The target was a CIA30 family protein.

Target sequence: MNGQTVIFNFNSPSTSGEWTTINDVVMGGVSKSKFEIKSDSTATFSGNVLPDNNGGFASVRASLENEFKDYKEVVIRVKGDGNIYNLRFRTSNNFDGYSYQAKFKTEPGEWKEYTVPFSEFKPTFRGNTLSNKPKLESKNIKQIGILIADKQFGNFELTLDWIHFN

Starting binder sequence: MIEELRKQFEERLERVKDSPIEVKAAELWFDAFAEGDEQAILGVEEDLQVYGFSDPLIQVAREVKEMFEKAMQ

Co-folded model of the target and the binder:
């Protein structure tokens, strides 16, 4: 069993990653978001999700150079706003590749740790859970992301303290 | 030449011509590659992941990507 490893803790450039926001604006939506690394070694994903013009999502992603062979679970420490967020991993850079998804429900203003075994992530494409796909193995992960969608409109704020693999 | 690629692309649009939103998605995908706009490419990719777009649209998107990859070789 491998021990714990820090994926992000936002303490330095090397542990903060390069996060890119991707919103519904390409198709004409008007949602907005930003990802900001703060001086207190947290990162905030925040914005406003709006339904206009078939929109309704905001997301942020970062590439991972995963050197580790196997871990059993991901643990994130976040302070949310009551919304449900989607934690996503991808094992391919192909645009038509599926992503492994797990939802977590936050409580307004509370720091919480969410532990999700990699085996519990569901392969998803175009909003549908796929069958007959491999279980997620951390050694194959190329990308991590967070998505807010599912008609959760309005201002949102998710603050991340750290992300670990165990 | 971009005009040759657009002509090939327009032939593929026939597969989704009855869906205005899918035509728009396909055109945005093509334009993102033609302009080399990395943010737009990621944006359409995310839309393709989130929306329940048809199998024909996904196939058009694959072929557009292959078109540009081949042209860049």
């Amino acid at each position: 069993m491998n021990g714990q490893t820090v994926i992000f803790n936002f303490n330095s450039p090397s542990t903060s990653g390069e996060w890119t926001t991707i919103n519904d604006v390409v198709m004409g939506g008007v949602s907005k978001s930003k990802f900001e690394i703060k001086s207190d070694s947290t990162a905030t994903f925040s914005g406003n999700v709006l339904p206009d013009n078939n929109g309704g999502f905001a997301s942020v992603r970062a590439s991972l150079e995963n050197e580790f062979k196997d871990y059993k679970e991901v643990v994130i420490r976040v302070k949310g706003d009551g919304n449900i967020y989607n934690l996503r991993f991808r094992t391919s850079n192909n645009f038509d590749g599926y992503s492994y998804q797990a939802k977590f429900k936050t409580e307004p203003g509370e720091w919480k740790e969410y532990t999700v075994p990699f085996s519990e992530f569901k392969p998803t494409f175009r909003g549908n859970t796929l069958s007959n796909k491999p279980k997620l193995e951390s050694k194959n992960i190329k990308q991590i992301g967070i998505l807010i969608a599912d008609k959760q409109f309005g201002n949102f704020e998710l603050t991340l303290d750290w992300i670990h693999f165990n | 030449m971009i005009e040759e690629l657009r002509k090939q692309f327009e032939e593929r649009l026939e597969r989704v011509k009855d869906s205005p939103i899918e035509v728009k998605a396909a055109e945005l995908w093509f334009d993102a590659f033609a302009e080399g706009d990395e943010q737009a490419i990621l944006g359409v990719e995310e839309d393709l992941q989130v929306y329940g777009f048809s199998d024909p649209l996904i196939q058009v998107a694959r072929e557009v990507k292959e078109m540009f990859e081949k042209a860049m070789q």

All structures and outcomes described here were predicted rather than measured, and real binding may differ.

The first mutant, L42H/D47N/A61D, ranked lower than the starting design. Binder L42 had rested against target I22, binder D47 against target M27, and binder A61 against target F95. The mutant could not be placed reliably on the target, so its new contacts were unknown. Putting polar groups beside the hydrophobic I22 and F95 may have been costly, but the three mutations could not be judged separately.

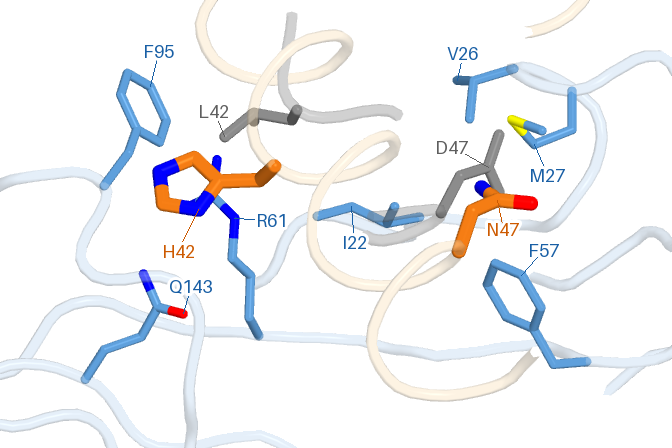
Binder mutations D47N and L42H near target I22, M27 and F57, with old side chains in gray, new ones in orange and target residues in blue. Only one of the repeated predictions is pictured each time, with dashes for its possible hydrogen bonds; only those that persist from model to model count as bonds in the text.

A25L was predicted to diminish binding. In the binder's second helix, A25 had touched target M27, and with leucine there no dependable binding mode emerged. Alanine allows a helix to approach a surface closely, and a longer side chain may have interfered with that approach.

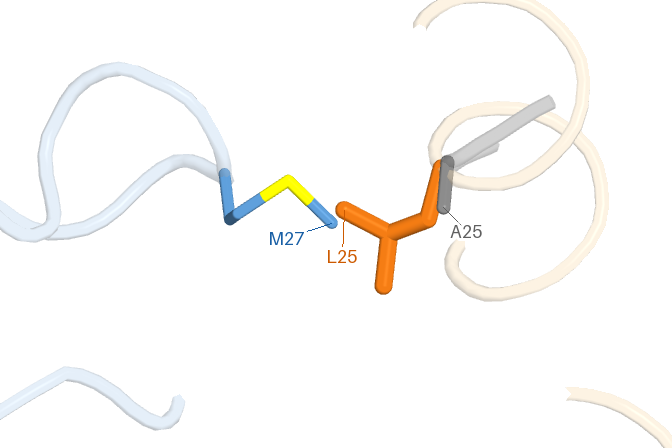
Binder mutation A25L beside target M27.

The mutant K24V/A40W/F53A ranked far lower. Binder K24 had contacted target M27 and hydrogen-bonded to its backbone, A40 had grazed target V26, and the backbone of F53 had bonded to target R126. Valine cannot replace the hydrogen bond of a lysine side chain, and tryptophan needs much more room than alanine. Either could have mattered, but the modelled complex was too uncertain to tell.

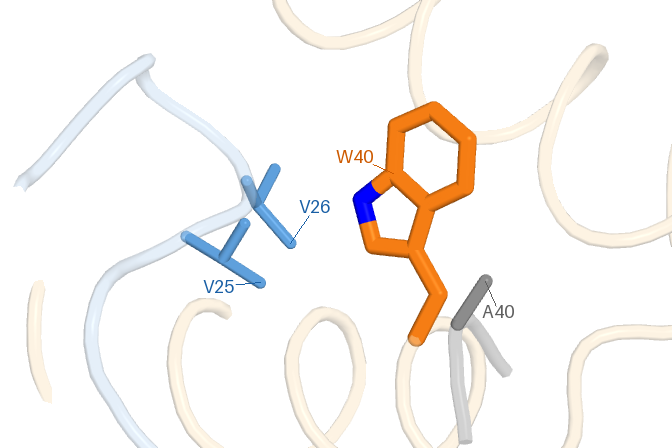
Binder mutation A40W with target V25 and V26.

D47S was computed to be favorable. In the binder's third helix, serine lay against target M27 just as aspartate had. The differences appeared elsewhere: binder W29 left target F95 to contact target V26 and hydrogen-bond to its backbone, binder F33 reached F95, and binder I21 and K24 lost their packing with M27. The benefit may therefore have come from a rearranged interface more than from the serine's own contact. This mutant became the current lead.

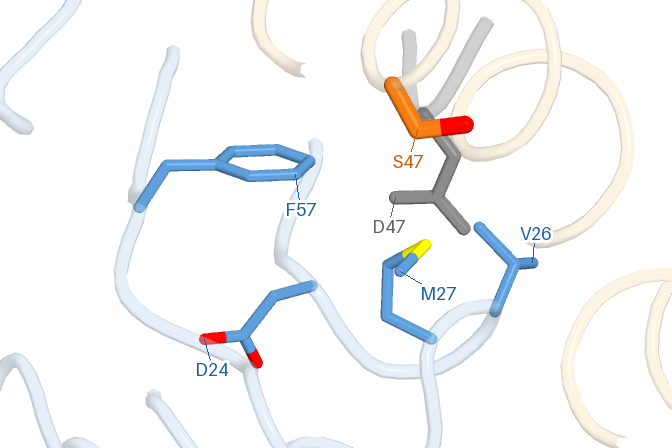
Binder mutation D47S among target D24, V26, M27 and F57.

Made on that lead, E46Q ranked lower. Binder E46 had formed salt bridges with target R61 and R88 while touching I22, F57 and S59. Glutamine stayed against I22 and F57 and hydrogen-bonded to S59, but the salt bridges disappeared. Since the two side chains have nearly the same size, the comparison suggested that the negative charge mattered beside these arginines.

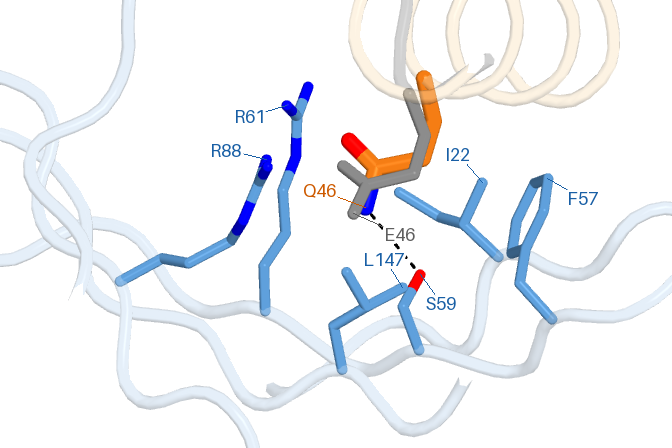
Binder mutation E46Q with target I22, F57, S59, R61 and R88.

I21Y/E46W/K65W was predicted to diminish binding greatly. In the current lead, binder I21 touched target N54, binder K65 lay along target F95, and E46 paired with the target arginines. No trustworthy placement was found with aromatic rings at all three positions. Losing the charge at 46 probably contributed, as the glutamine mutant had suggested, and the added bulk may have compounded it.

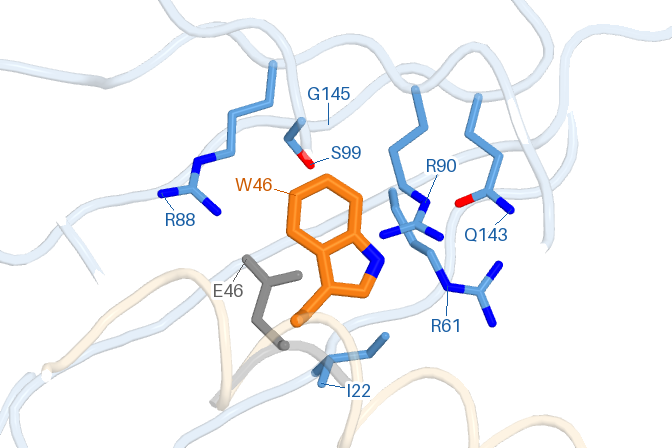
Binder mutation E46W near target I22, R61, R88 and R90.

With V16I, the ranking was essentially unchanged. Neither valine nor isoleucine at this position in the binder's first helix made a persistent contact with the target, consistent with a conservative change outside the interface. The mutation was not kept.

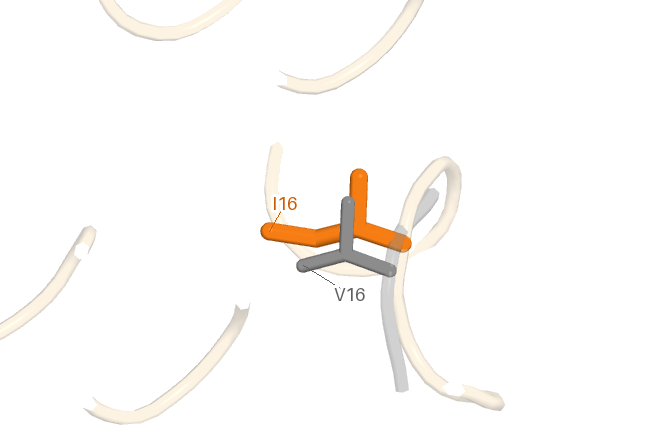
Binder mutation V16I, with no target residue near enough to be shown.

The combination L28F/E45D/I58K was computed to be strongly unfavorable. Binder L28 had covered target V26 and M27, E45 had paired with target R61 and touched F95, and I58 had leaned on target R126. The mutant's position on the target was unresolved. A shorter acid might have reached R61 less easily, and a lysine beside R126 might have been repelled, although neither idea was tested alone.

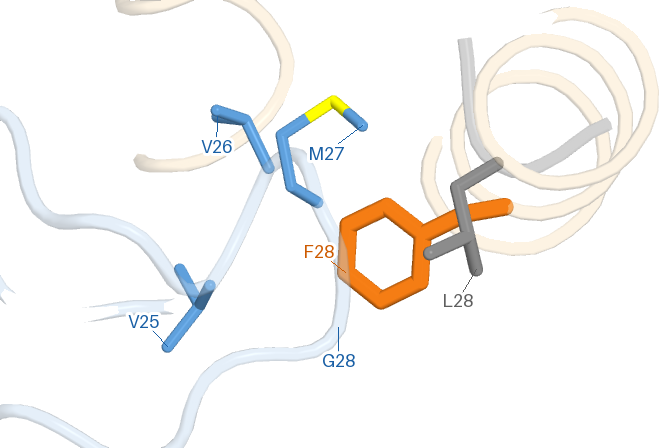
Binder mutation L28F beside target V25, V26 and M27.

W29Y/S47D/V50L ranked higher than the current lead. Binder Y29 gave up the tryptophan's contacts with target V26 and only brushed target F95. The restored binder D47 now hydrogen-bonded to the backbone of target V25 and V26 and lay against V26 and F57, despite the nearby like charge of target D24. Binder L50 kept the valine's contacts with target F57 and L147 and added a main-chain hydrogen bond with target G127, while binder I21 and A25 settled against V26.

Backbone amides in a loop are good partners for a carboxylate, and D47 had lacked these bonds in the starting design. Its value thus seemed to depend on its surroundings, though no single mutation could be credited. All three were carried forward.

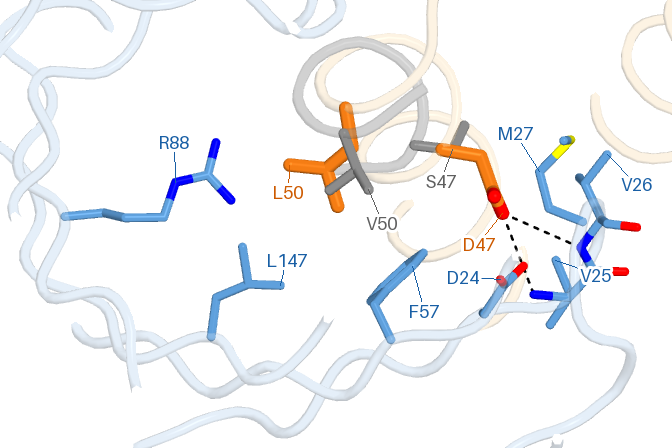
Binder mutations S47D and V50L with target D24, V25, V26, F57 and L147.

F53E was predicted to diminish binding sharply. Binder F53, in the loop after the third helix, had contacted target M27 while its backbone bonded to target R126. With glutamate, the complex was no longer reliably defined. Glutamate could in principle make the same backbone bond, so the likelier cause was loss of the hydrophobic ring, which may also have supported the loop's shape.

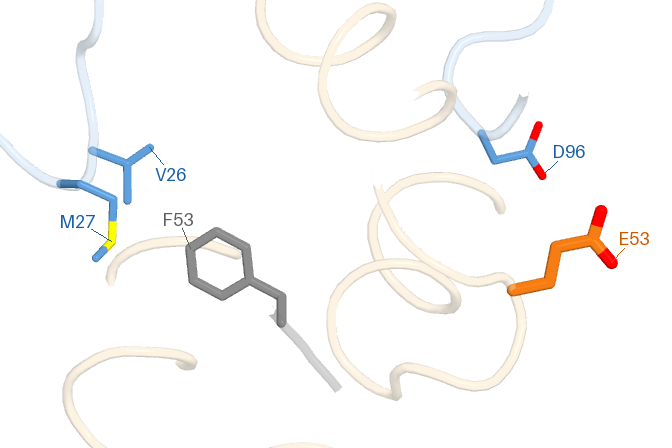
Binder mutation F53E, overlaid on the earlier design's pose, with target V26, M27 and D96.

Next, K24L/S54W/R62M ranked far lower. Binder K24 had hydrogen-bonded to the backbone of target V26, S54 had made slight contact with target R126, and R62 had lain against target F95 while forming a salt bridge with D96. Leucine and methionine cannot supply those polar interactions. That offered a plausible explanation, but there was no dependable structure to check it against, and the tryptophan could also have contributed.

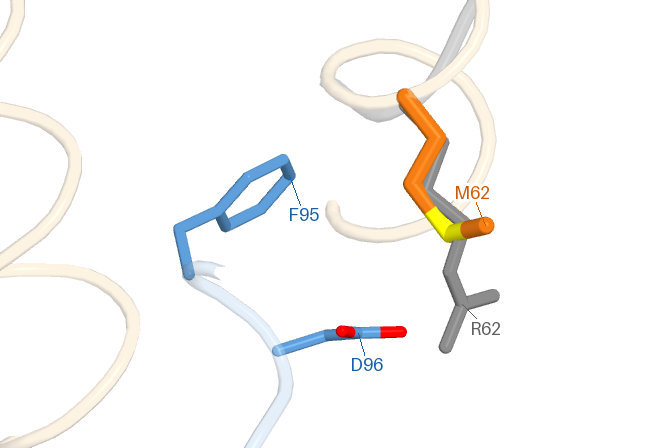
Binder mutation R62M beside target F95 and D96.

L28V/G43Y/D47H was computed to be highly unfavorable. Binder V28 touched target V26, and Y43 spread across target I22, N23, D24, V26, M27 and F57, bonding to D24, where glycine had hardly made contact. Binder H47 rested on target M27 and F57 but lacked the aspartate's bonds to the target backbone, and binder I21 and A25 lost V26. The tyrosine's broad new contact apparently did not make up for the disturbed hold on this target loop.

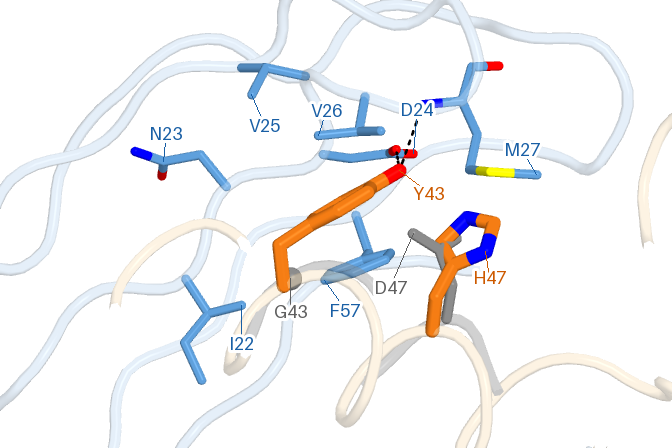
Binder mutations G43Y and D47H with target residues I22 through M27 and F57.

The single mutant A25F ranked lower. Phenylalanine contacted target V26 as alanine had, but binder I21 lost that same partner and binder D47 lost its bond to the backbone of target V25. Together with A25L, this suggested that a large side chain at 25 kept neighboring residues from fitting against the loop.

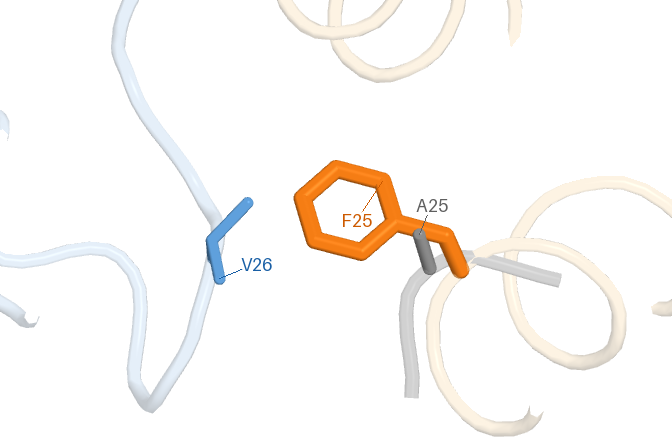
Binder mutation A25F beside target V26.

Y29V/L48F/G52Y was predicted to diminish binding substantially. Binder V29 lost the tyrosine's light touch on target F95. Binder F48 kept the leucine's contact with F95, reached target F125 and made a main-chain bond with target R126, while binder Y52 lay against R126, which glycine had only skimmed. Elsewhere, binder I21 and A25 again lost target V26. Gains on one side of the interface may have come at the expense of the other, but the contacts did not identify the mutation responsible.

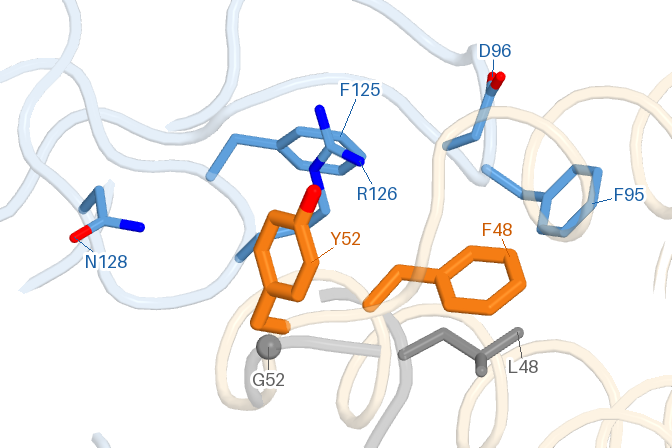
Binder mutations L48F and G52Y with target F95, F125 and R126.

In the binder's fourth helix, A61N was computed to be unfavorable. Asparagine still touched target F95, while binder Q49 lost its packing with that ring and gained hydrogen bonds to target S99 and the backbone of G97. These changes did not clearly explain the result, although a larger, polar side chain may have suited the aromatic surface less well than a methyl group.

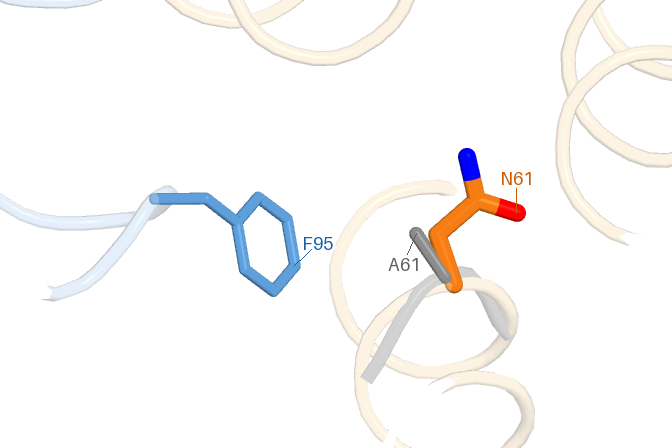
Binder mutation A61N next to target F95.

The mutant I21Y/L28F/G43Q ranked much lower. Binder I21 had sat against target V26 and M27, while L28 and G43 had both lightly touched the region around target V25. Each replacement added bulk near the same target loop, so crowding was a reasonable guess, but the binder's placement was too uncertain to confirm it.

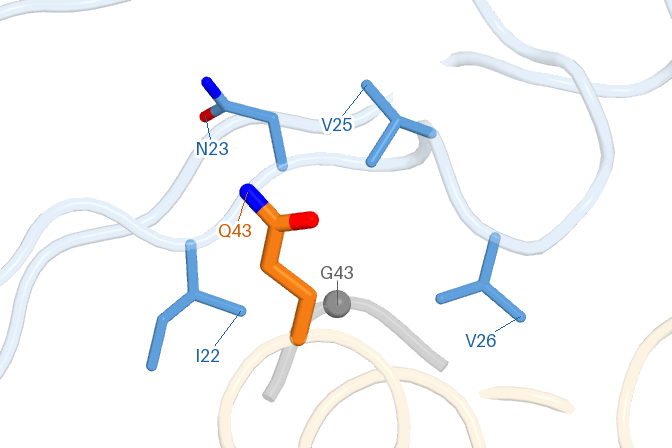
Binder mutation G43Q near target I22, N23, V25 and V26.

On its own, L48F was predicted to boost binding. Like leucine, binder F48 contacted target F95, now pairing one aromatic ring with another. Binder L28 gained packing with target V25, and binder V44 with V25 and V26, although binder Q49 lost its packing with F95 and L50 its main-chain bond with target G127. A better hydrophobic fit probably outweighed those losses. The result also implied that the poor ranking of Y29V/L48F/G52Y had depended on one or both of the other mutations. L48F joined the current lead.

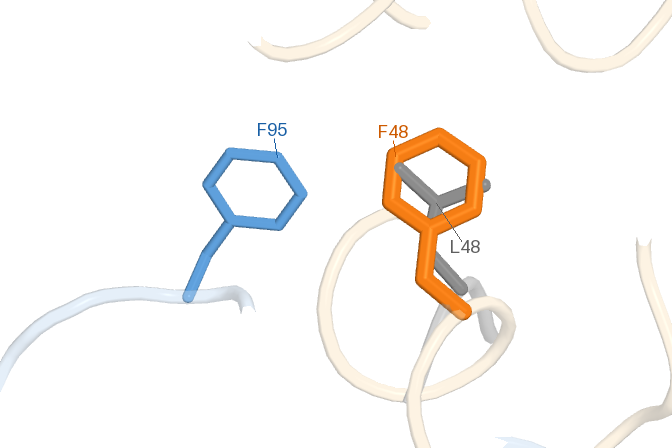
Binder mutation L48F beside target F95.

A61L ranked far lower than that lead. Binder A61 had contacted target F95, and the leucine mutant had no well-defined position on the target. Since both a polar asparagine and a hydrophobic leucine had fared poorly here, limited space seemed a better explanation than polarity alone.

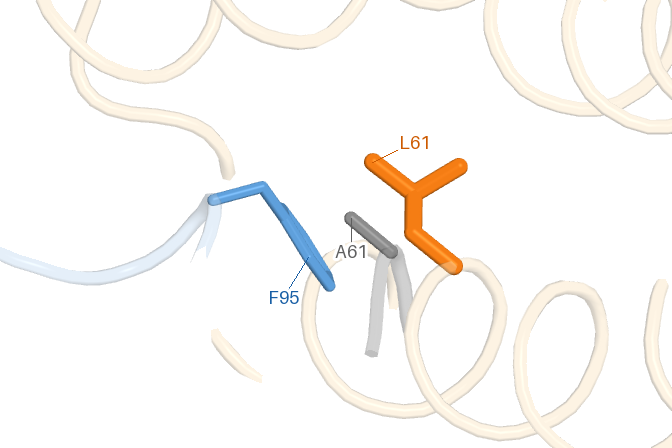
Binder mutation A61L with target F95.

The best design overall was therefore the lead containing W29Y/L48F/V50L, with position 47 back at its original aspartate. It ranked far higher than the starting design, and its interface was predicted with confidence.

Final binder sequence: MIEELRKQFEERLERVKDSPIEVKAAELYFDAFAEGDEQAILGVEEDFQLYGFSDPLIQVAREVKEMFEKAMQ

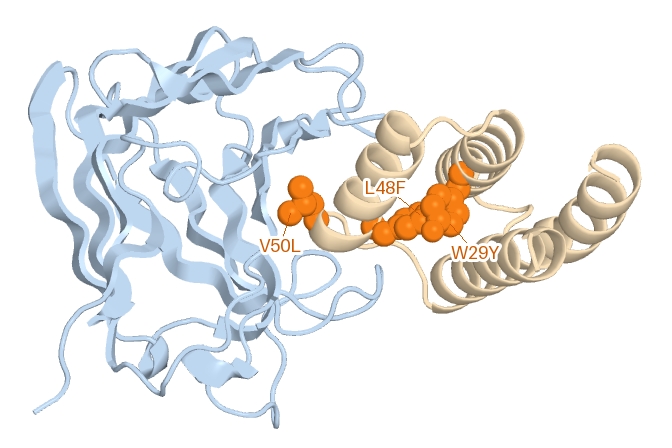
The final complex, with the target in pale blue, the binder in pale orange and side chains that differ from the start as orange spheres.

Taken together, the predictions favored a binder whose third helix combined well-placed acids with hydrophobic side chains. Glutamate at 46 paired with target R61 and R88, and aspartate at 47, in its final surroundings, bonded to the backbone of target V25, V26 and M27. An aromatic residue at 48 suited target F95. Leucine at 50 covered target F57 and L147, although it and Y29 were introduced only in combination. Binder Q49, never mutated, hydrogen-bonded to target R88, S99 and nearby loop backbone.

Around that helix, the predictions favored alanine at binder positions 25 and 61, facing target V26 and F95, and phenylalanine at 53 against target M27. The best design also retained salt bridges from binder D55 to target R126 and from binder R62 to target D96. The clearest changes to avoid were enlarging 25 or 61, neutralizing 46 and replacing the ring at 53 with an acid. Extra bulk at 21, 28 or 43 also looked unfavorable, but that evidence came only from mutants carrying several changes at once.